ArcA, the aerobic respiration control protein of Enterobacteriaceae, is a response regulator that adjusts gene expression to oxygen availability. The site in question spans several helices and nearby strands and loops, with an arginine-rich patch, some exposed hydrophobic side chains and a few acidic ones.

Target sequence: MVGKLDINSRSLIGPDGEQYKLPRSEFRAMLHFCENPGKIQSRAELLKKMTGRELKPHDRTVDVTIRRIRKHFESTPDTPEIIATIHGEGYRFCGDLED

Starting antibody Fv: VH: EVQLVQSGAEVKKPGESLKISCKGSGYTAKYNVIGWVRQMPGKGLEWMGIIDLDNSSTRYSPSFQGQVTISADKSITTAYLQWSSLKASDTAMYYCARVNFKSYLFTYDLWGQGTLVTVSS VL: DIVMTQTPLSSPVTLGQPASISCRSSQSLQDSAGGINLSWLQQRPGQPPRLLIYEGSNRFSGVPDRFSGSGAGTDFTLKISRVEAEDVGVYYCMQDEELPDTFGGGTKVEIK

The two are predicted to dock like this:
């Protein structure tokens, strides 16, 4: 499945042409994932890309953001999980997006 | 050094065409967009539109849709703003500004020096 | 379009005294991850705008620490703790939450 990340509108455009405006932090995370396909991204790395902040204990910002990104793809039930949780290490982008 | 350099001041008559430029240096087209901002004499800032330098995808403010054309040449990292037929009310300072979407700033962090356009009979 | 309302229009200030500029948006500029799509720009007389504050409160490189931004949701403030002669100019807030990007009307800071 191929989608598109539209930079100037900060939107995810699905294969059906449907446009989903992304909050700034979600867009930054997606852009970072698109540049690093298949690579595990730690929660600290993602938080820094999303917000510029250092990760603190019990900071759930990345996990909440990833959940929201995943929700954008829920409406396509045959779509593989776009972001995989790698327990104890972080997250990995498993999708195929053009930017 | 990273900078935006705009073309020089223009003095024009109503009905003439004009194309002004905004040349970037120190960065490439990918992940960079250029916005154009108008400032009429003694007035505030007005966002005109934005262009993705890499693929030329363009968005306009509704106030400027159909009034100007924004374009780009990614091989020289340059954006353009053009009028097919200038009006006296187009007299203003025009700024370009850059957003680098790989930067954590994610906003207009670099501004050109401005191009003064004067349209008078 | 998101409307940005700045107050005051003019802020005459004695050298060394604080200045405070308010910006209000017609809808929230804050996302759930703490991202704030609000910037502050300074335009000195005869110069292009320059970035002072991004994401509501972060100082851009080279901006003195007497400048601070704060706020959330729809209400934002730029403060100058001690105004210096070089701070004369017009200050704008700007949102990039949704297109078109929009600016506040500007606040002129001047020395009285």
């Amino acid at each position: 499945m191929v989608g598109k990340l539209d930079i100037n509108s900060r939107s995810l455009i699905g294969p059906d042409g449907e446009q989903y405006k992304l909050p700034r932090s979600e867009f930054r995370a997606m852009l970072h994932f698109c540049e690093n396909p298949g690579k595990i991204q730690s929660r600290a790395e993602l938080l820094k890309k999303m917000t510029g902040r250092e990760l603190k204990p019990h900071d759930r910002t990345v996990d909440v953001t990833i959940r929201r990104i995943r929700k954008h793809f829920e409406s396509t039930p045959d779509t593989p999980e776009i972001i995989a949780t790698i327990h104890g290490e972080g997250y990995r982008f498993c999708g195929d997006l053009e930017d | 050094e990273v900078q935006l350099v705009q073309s020089g001041a223009e003095v024009k008559k109503p009905g003439e065409s004009l194309k002004i430029s905004c040349k970037g240096s120190g960065y490439t087209a990918k992940y960079n967009v250029i916005g154009w901002v108008r400032q009429m004499p003694g007035k505030g800032l007005e966002w005109m539109g934005i262009i993705d330098l890499d693929n030329s995808s363009t968005r306009y403010s509704p106030s400027f849709q159909g009034q100007v054309t924004i374009s780009a040449d990614k091989s020289i990292t340059t954006a353009y703003l053009q009028w097919s037929s200038l009006k006296a009310s187009d007299t203003a300072m025009y700024y370009c500004a850059r957003v680098n979407f790989k930067s954590y700033l994610f906003t207009y962090d670099l501004w050109g020096q401005g191009t003064l356009v004067t349209v008078s009979s | 379009d998101i409307v940005m309302t700045q107050t005051p229009l003019s802020s005459p200030v004695t050298l060394g005294q604080p200045a405070s500029i308010s910006c209000r948006s017609s809808q929230s500029l804050q996302d759930s991850a703490g991202g704030i799509n609000l910037s502050w720009l300074q335009q000195r007389p005869g110069q292009p705008p320059r970035l002072l504050i991004y994401e509501g409160s972060n100082r851009f490189s080279g901006v003195p620490d007497r400048f601070s931004g704060s706020g959330a949701g729809t209400d934002f403030t730029l403060k100058i703790s001690r105004v210096e002669a070089e701070d004369v100019g017009v200050y704008y807030c700007m949102q990039d939450e949704e297109l078109p990007d929009t600016f506040g009307g500007g606040t002129k800071v001047e020395i009285k």

All structures and binding outcomes here were computed from modelled interfaces, not measured. HC and LC mark the antibody's heavy and light chains, each numbered sequentially, and residues without a chain label belong to ArcA.

## Step 1: HC Tyr104

The model suggested that leucine in place of HC Tyr104 left affinity higher than in the starting design. This CDR-H3 position kept its backbone hydrogen bond to Arg28 and added packing against Arg28 and Thr51, so the smaller aliphatic side chain probably fitted better. This variant became the current lead.

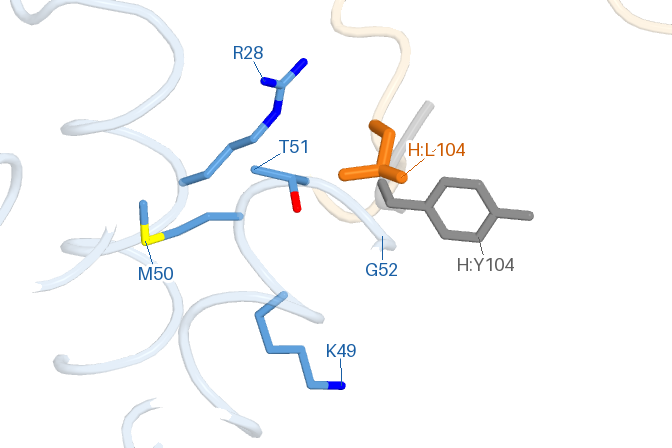
Leucine in place of HC Tyr104 near Arg28 and Thr51, with the old side chain gray, the new one orange and target residues blue. Only one of the repeated predictions is pictured each time, with dashes for its possible hydrogen bonds; the text counts only contacts that most of the models share.

## Step 2: LC Asp31

Scoring phenylalanine in place of LC Asp31 suggested far poorer binding. In CDR-L1, the aspartate had rested against Pro23 and hydrogen-bonded to the Arg24 backbone. Phenylalanine's ring cannot make that bond, though the variant could not be placed reliably enough to confirm an explanation.

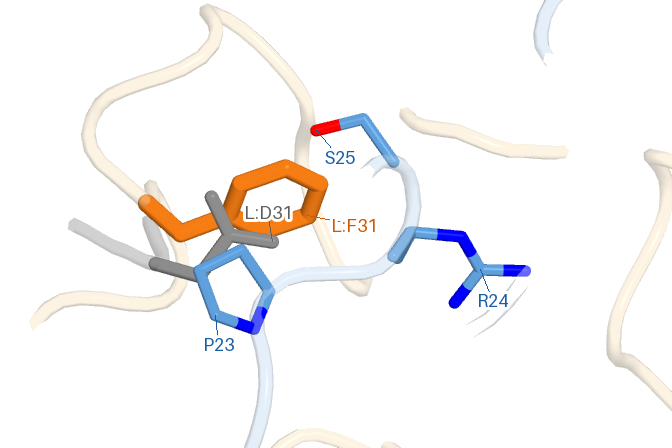
Phenylalanine in place of LC Asp31, overlaid on the earlier pose near Pro23, Arg24 and Ser25.

## Step 3: LC Asp31

Compared with the current lead, the binder carrying serine in place of LC Asp31 showed a large predicted loss of affinity. Serine still touched Pro23 but lost the bond to the Arg24 backbone, perhaps for lack of reach. New contacts elsewhere, with Gly52 and Arg68, did not compensate.

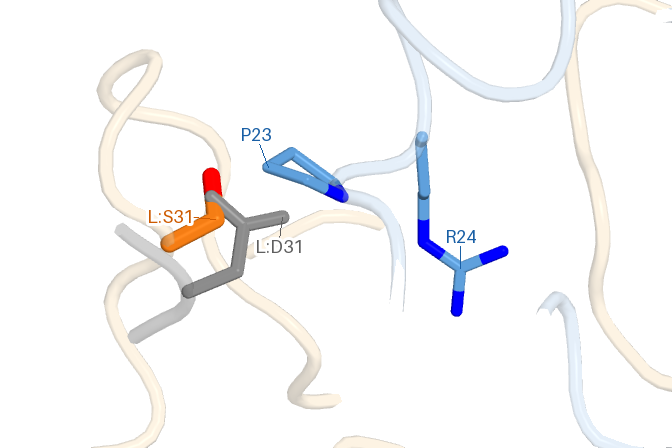
Serine in place of LC Asp31, beside Pro23 and Arg24.

## Step 4: HC Phe106

With aspartate in place of HC Phe106, predicted affinity increased. The CDR-H3 ring had lain against Arg10, Arg24, Phe27 and Arg28. Aspartate kept the backbone hydrogen bond to Arg24 and traded most of that packing for salt bridges to Arg24 and Arg28. Charge pairing apparently suited this basic patch better than aromatic bulk, and the mutation was kept.

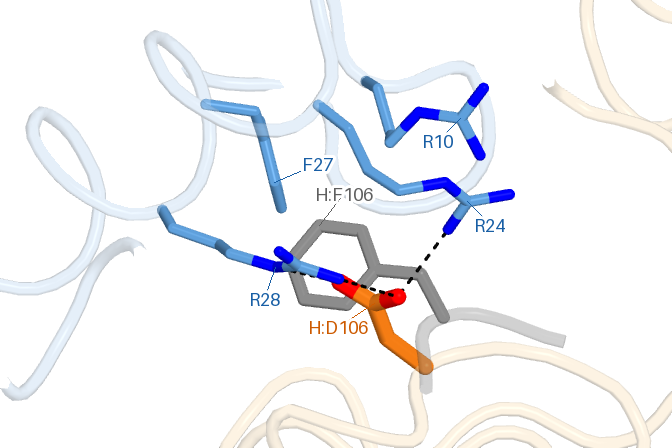
Aspartate in place of HC Phe106, among Arg10, Arg24, Phe27 and Arg28.

## Step 5: HC Lys30 and Tyr31

The model suggested that asparagine in place of HC Lys30, with valine in place of HC Tyr31, left affinity lower. The lysine's salt bridge to Asp99 and the tyrosine's packing against Leu31 and Glu35 both disappeared. Neither shorter CDR-H1 side chain held a lasting contact, so either could have been responsible.

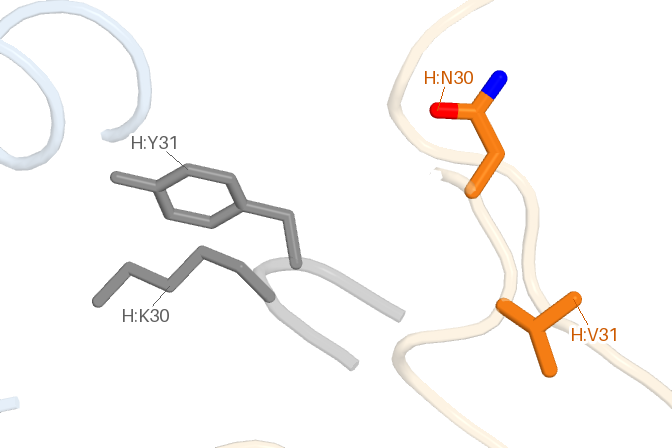
Asparagine in place of HC Lys30 and valine in place of HC Tyr31, with the old binder overlaid on the new pose and no target residue near enough to draw.

## Step 6: HC Lys102

Scoring glutamate in place of HC Lys102 suggested poorer binding. This CDR-H3 lysine had only grazed Leu31 and Glu35, but its replacement put a negative charge beside Glu35, making repulsion a plausible cause.

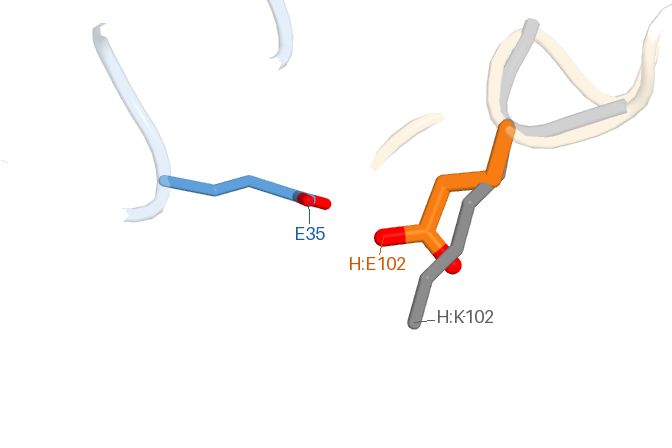
Glutamate in place of HC Lys102, near Glu35.

## Step 7: HC Val33 and Asn100

Against the current lead, the binder with serine in place of HC Val33 and aspartate in place of HC Asn100 showed a predicted gain in affinity. In CDR-H1, valine's packing against Ile7 gave way to a serine hydrogen bond with Asn8. HC position 100 had no stable target contact before or after. The new bond may have helped, but neither mutation was tested alone, and both were carried forward.

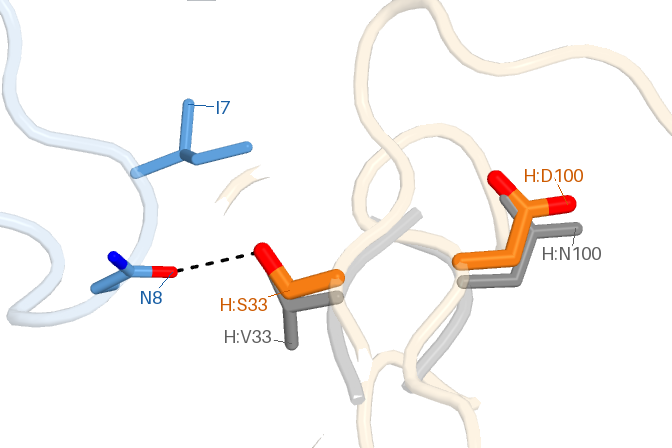
Serine in place of HC Val33 and aspartate in place of HC Asn100, with Ile7 and Asn8.

## Step 8: HC Ser33 and Phe101

With threonine in place of HC Ser33 and tyrosine in place of HC Phe101, predicted affinity held. Threonine exchanged the Asn8 bond for packing against Ile7. Tyrosine kept the ring's contacts with Ile7, Arg10 and Phe27 and added a hydrogen bond to the Ile7 backbone. The effects may have cancelled, and neither mutation was kept.

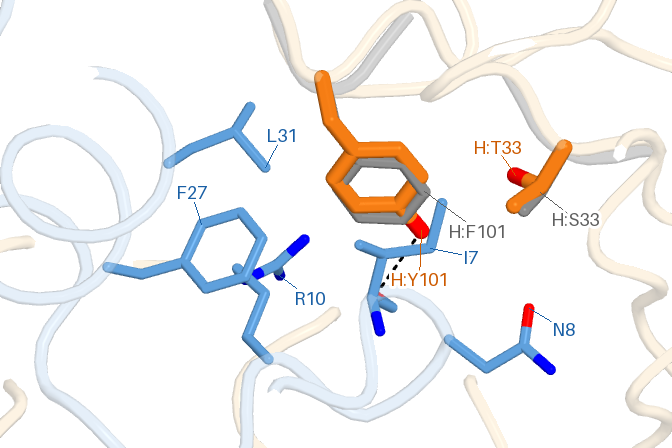
Threonine in place of HC Ser33 and tyrosine in place of HC Phe101, with Ile7, Asn8, Arg10 and Phe27.

## Step 9: HC Ile50

The model suggested that threonine in place of HC Ile50 left affinity about where it was. Either side chain sat against Asn8 from CDR-H2. HC Ser33 and LC Leu99 lost their contacts with Asn8 while HC Arg59 gained one, possibly compensating.

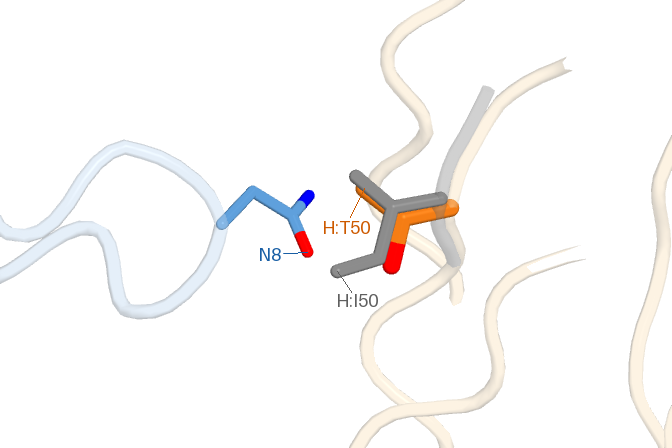
Threonine in place of HC Ile50, beside Asn8.

## Step 10: LC Asp31 and Ala33

Scoring glutamate in place of LC Asp31, with asparagine in place of LC Ala33, suggested essentially unchanged binding. Glutamate preserved the contacts with Pro23 and the Arg24 backbone, hinting that a carboxylate was what mattered, and added a salt bridge to Lys21. Asparagine swapped Pro23 packing for a hydrogen bond to Ser25.

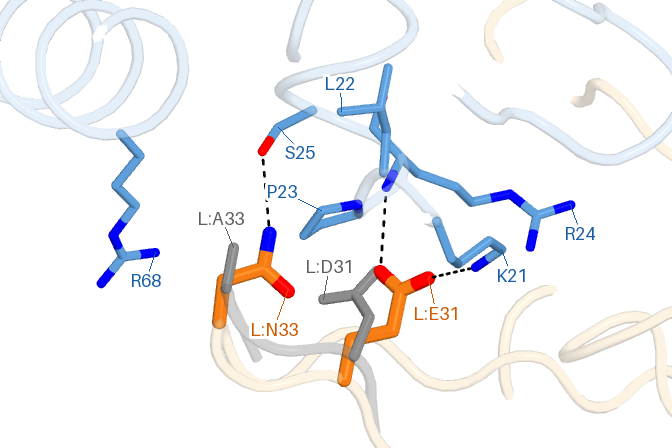
Glutamate in place of LC Asp31 and asparagine in place of LC Ala33, near Lys21, Pro23, Arg24 and Ser25.

## Step 11: HC Lys30 and Lys102

Relative to the current lead, the binder with arginine in place of HC Lys30 and glutamate in place of HC Lys102 showed no real change in predicted affinity. Arginine maintained the Asp99 salt bridge. Glutamate touched Glu35 as lysine had, again bringing like charges together. The contacts did not explain why this was tolerated here but not in step 6.

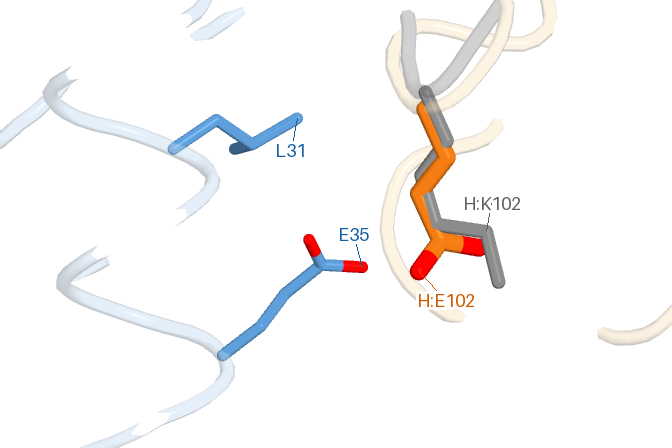
Glutamate in place of HC Lys102, near Leu31 and Glu35.

## Step 12: LC Leu99

With isoleucine in place of LC Leu99, modelled affinity stayed level. Both isomers lay against Asn8 and Ser9, so this CDR-L3 contact seemed indifferent to where the side chain branched.

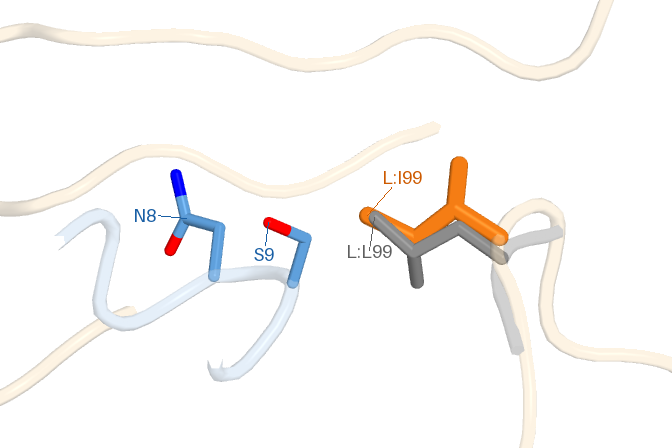
Isoleucine in place of LC Leu99, beside Asn8 and Ser9.

## Step 13: HC Tyr31 and Asp106

The model suggested that glutamine in place of HC Tyr31, with tryptophan in place of HC Asp106, left affinity far lower. Glutamine stayed against Leu31 and hydrogen-bonded to Glu35 but lost Asp99. Tryptophan gave up both arginine salt bridges to lie against Arg10, Phe27, Arg28 and Leu31, while HC Phe101 lost contact with Arg10 and Phe27. Lost charge pairing and crowding were plausible causes, though glutamine's share was unknown.

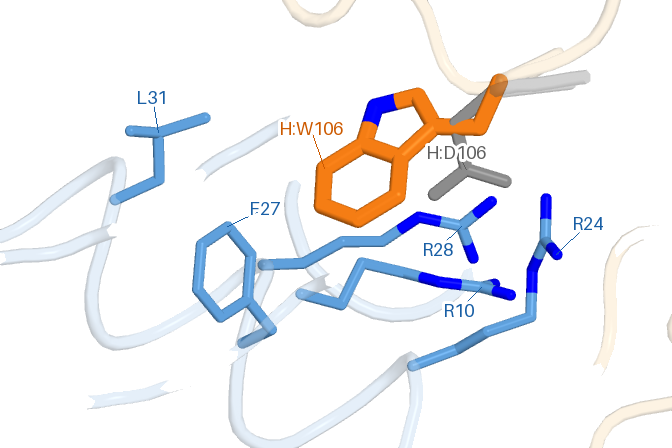
Tryptophan in place of HC Asp106, among Arg10, Arg24, Phe27, Arg28 and Leu31.

## Step 14: HC Tyr31

Scoring lysine in place of HC Tyr31 suggested much the same binding. Its long chain still reached Leu31 and Glu35, and a salt bridge replaced tyrosine's hydrogen bond to Asp99. HC Lys30 lost its own bridge there, so the charge pair apparently just changed hands.

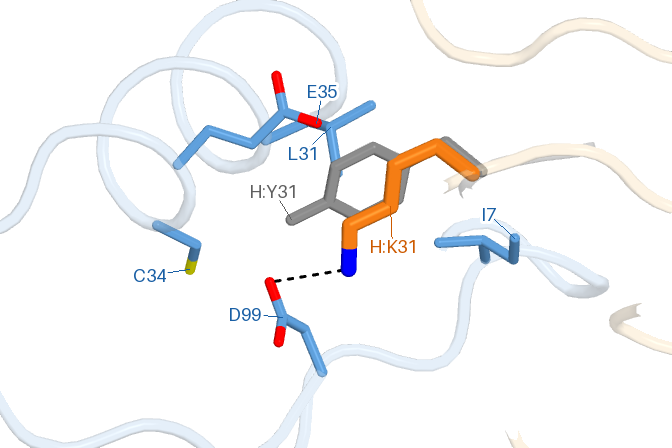
Lysine in place of HC Tyr31, near Leu31, Glu35 and Asp99.

## Step 15: HC Ile50 and LC Glu97

Compared with the current lead, the binder with alanine in place of HC Ile50 and threonine in place of LC Glu97 showed similar predicted affinity. Alanine only brushed Asn8, which HC Arg59 now packed against. In CDR-L3, threonine retained the bond to Lys21, presumably because it ran through the antibody's backbone.

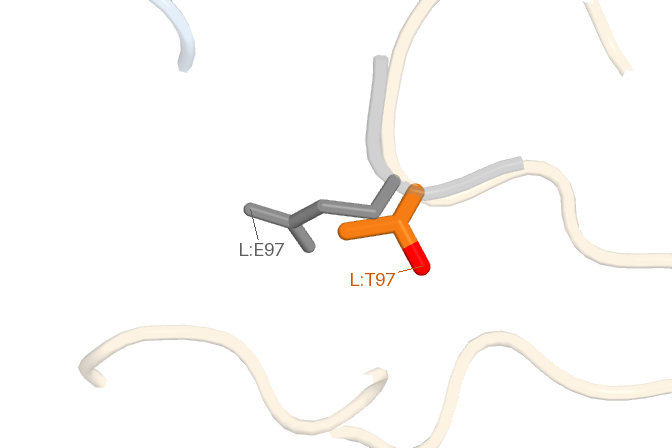
Threonine in place of LC Glu97, with no target residue near enough to draw.

## Step 16: HC Arg59 and LC Asn37

With histidine in place of HC Arg59 and tyrosine in place of LC Asn37, computed affinity held. Histidine replaced an Asp6 salt bridge and a Gln19 hydrogen bond with hydrogen bonds to Asp6 and Asn8. Where asparagine had bonded to Arg24, tyrosine bonded to its backbone and leaned on Arg10 and Arg24. Nearby salt bridges rearranged without evident net benefit.

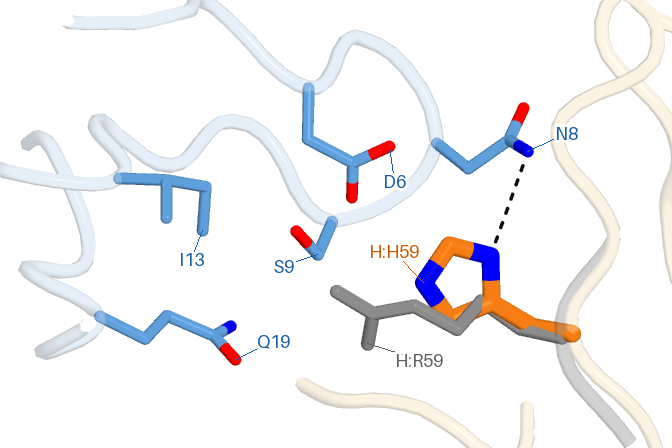
Histidine in place of HC Arg59, near Asp6, Asn8 and Gln19.

## Step 17: HC Leu104

The model suggested that arginine in place of HC Leu104 left affinity roughly where it was. Arginine kept leucine's contacts with Arg28 and Thr51 and extended to Lys49, Met50 and Gly52. Adding positive charge to a basic region may have offset the extra packing.

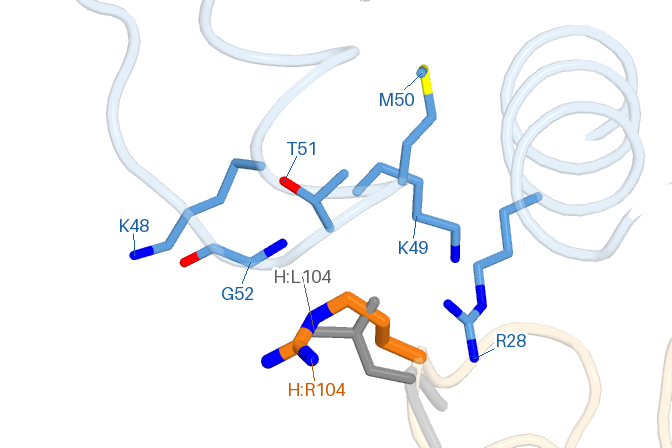
Arginine in place of HC Leu104, near Arg28 and Lys48 through Gly52.

## What ArcA wanted from a binder

The best design was the lead from step 7, predicted to bind far better than the start. It carried four mutations, giving HC Ser33, HC Asp100, HC Leu104 and HC Asp106.

Final sequence: VH: EVQLVQSGAEVKKPGESLKISCKGSGYTAKYNSIGWVRQMPGKGLEWMGIIDLDNSSTRYSPSFQGQVTISADKSITTAYLQWSSLKASDTAMYYCARVDFKSLLDTYDLWGQGTLVTVSS VL: DIVMTQTPLSSPVTLGQPASISCRSSQSLQDSAGGINLSWLQQRPGQPPRLLIYEGSNRFSGVPDRFSGSGAGTDFTLKISRVEAEDVGVYYCMQDEELPDTFGGGTKVEIK

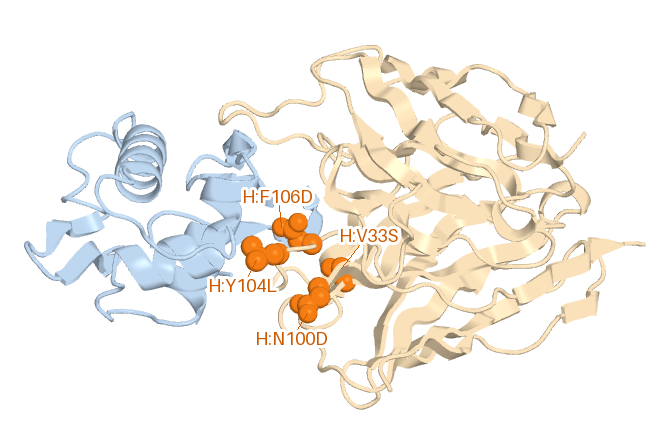
The whole final complex, with ArcA pale blue, the antibody pale orange and side chains that differ from the start as orange spheres.

The predictions favored acidic side chains facing Arg10, Arg24 and Arg28, notably aspartate at HC 106, which joined the untested LC Glu55 and LC Asp96. They also favored a carboxylate at LC 31 to engage the Arg24 backbone, and leucine or arginine over tyrosine at HC 104. HC Ser33 and HC Asp100 were favored as a pair.

Elsewhere, the preferred designs kept an aromatic ring at HC 101 against Ile7 and Phe27, and long side chains at HC 30 and 31 reaching Leu31, Glu35 and Asp99. HC 50, LC 97 and LC 99 tolerated the changes tried.

The predictions argued against phenylalanine or serine at LC 31, shortening HC 30 and 31 together, and combining tryptophan at HC 106 with glutamine at HC 31. Glutamate at HC 102, beside Glu35, was neutral at best.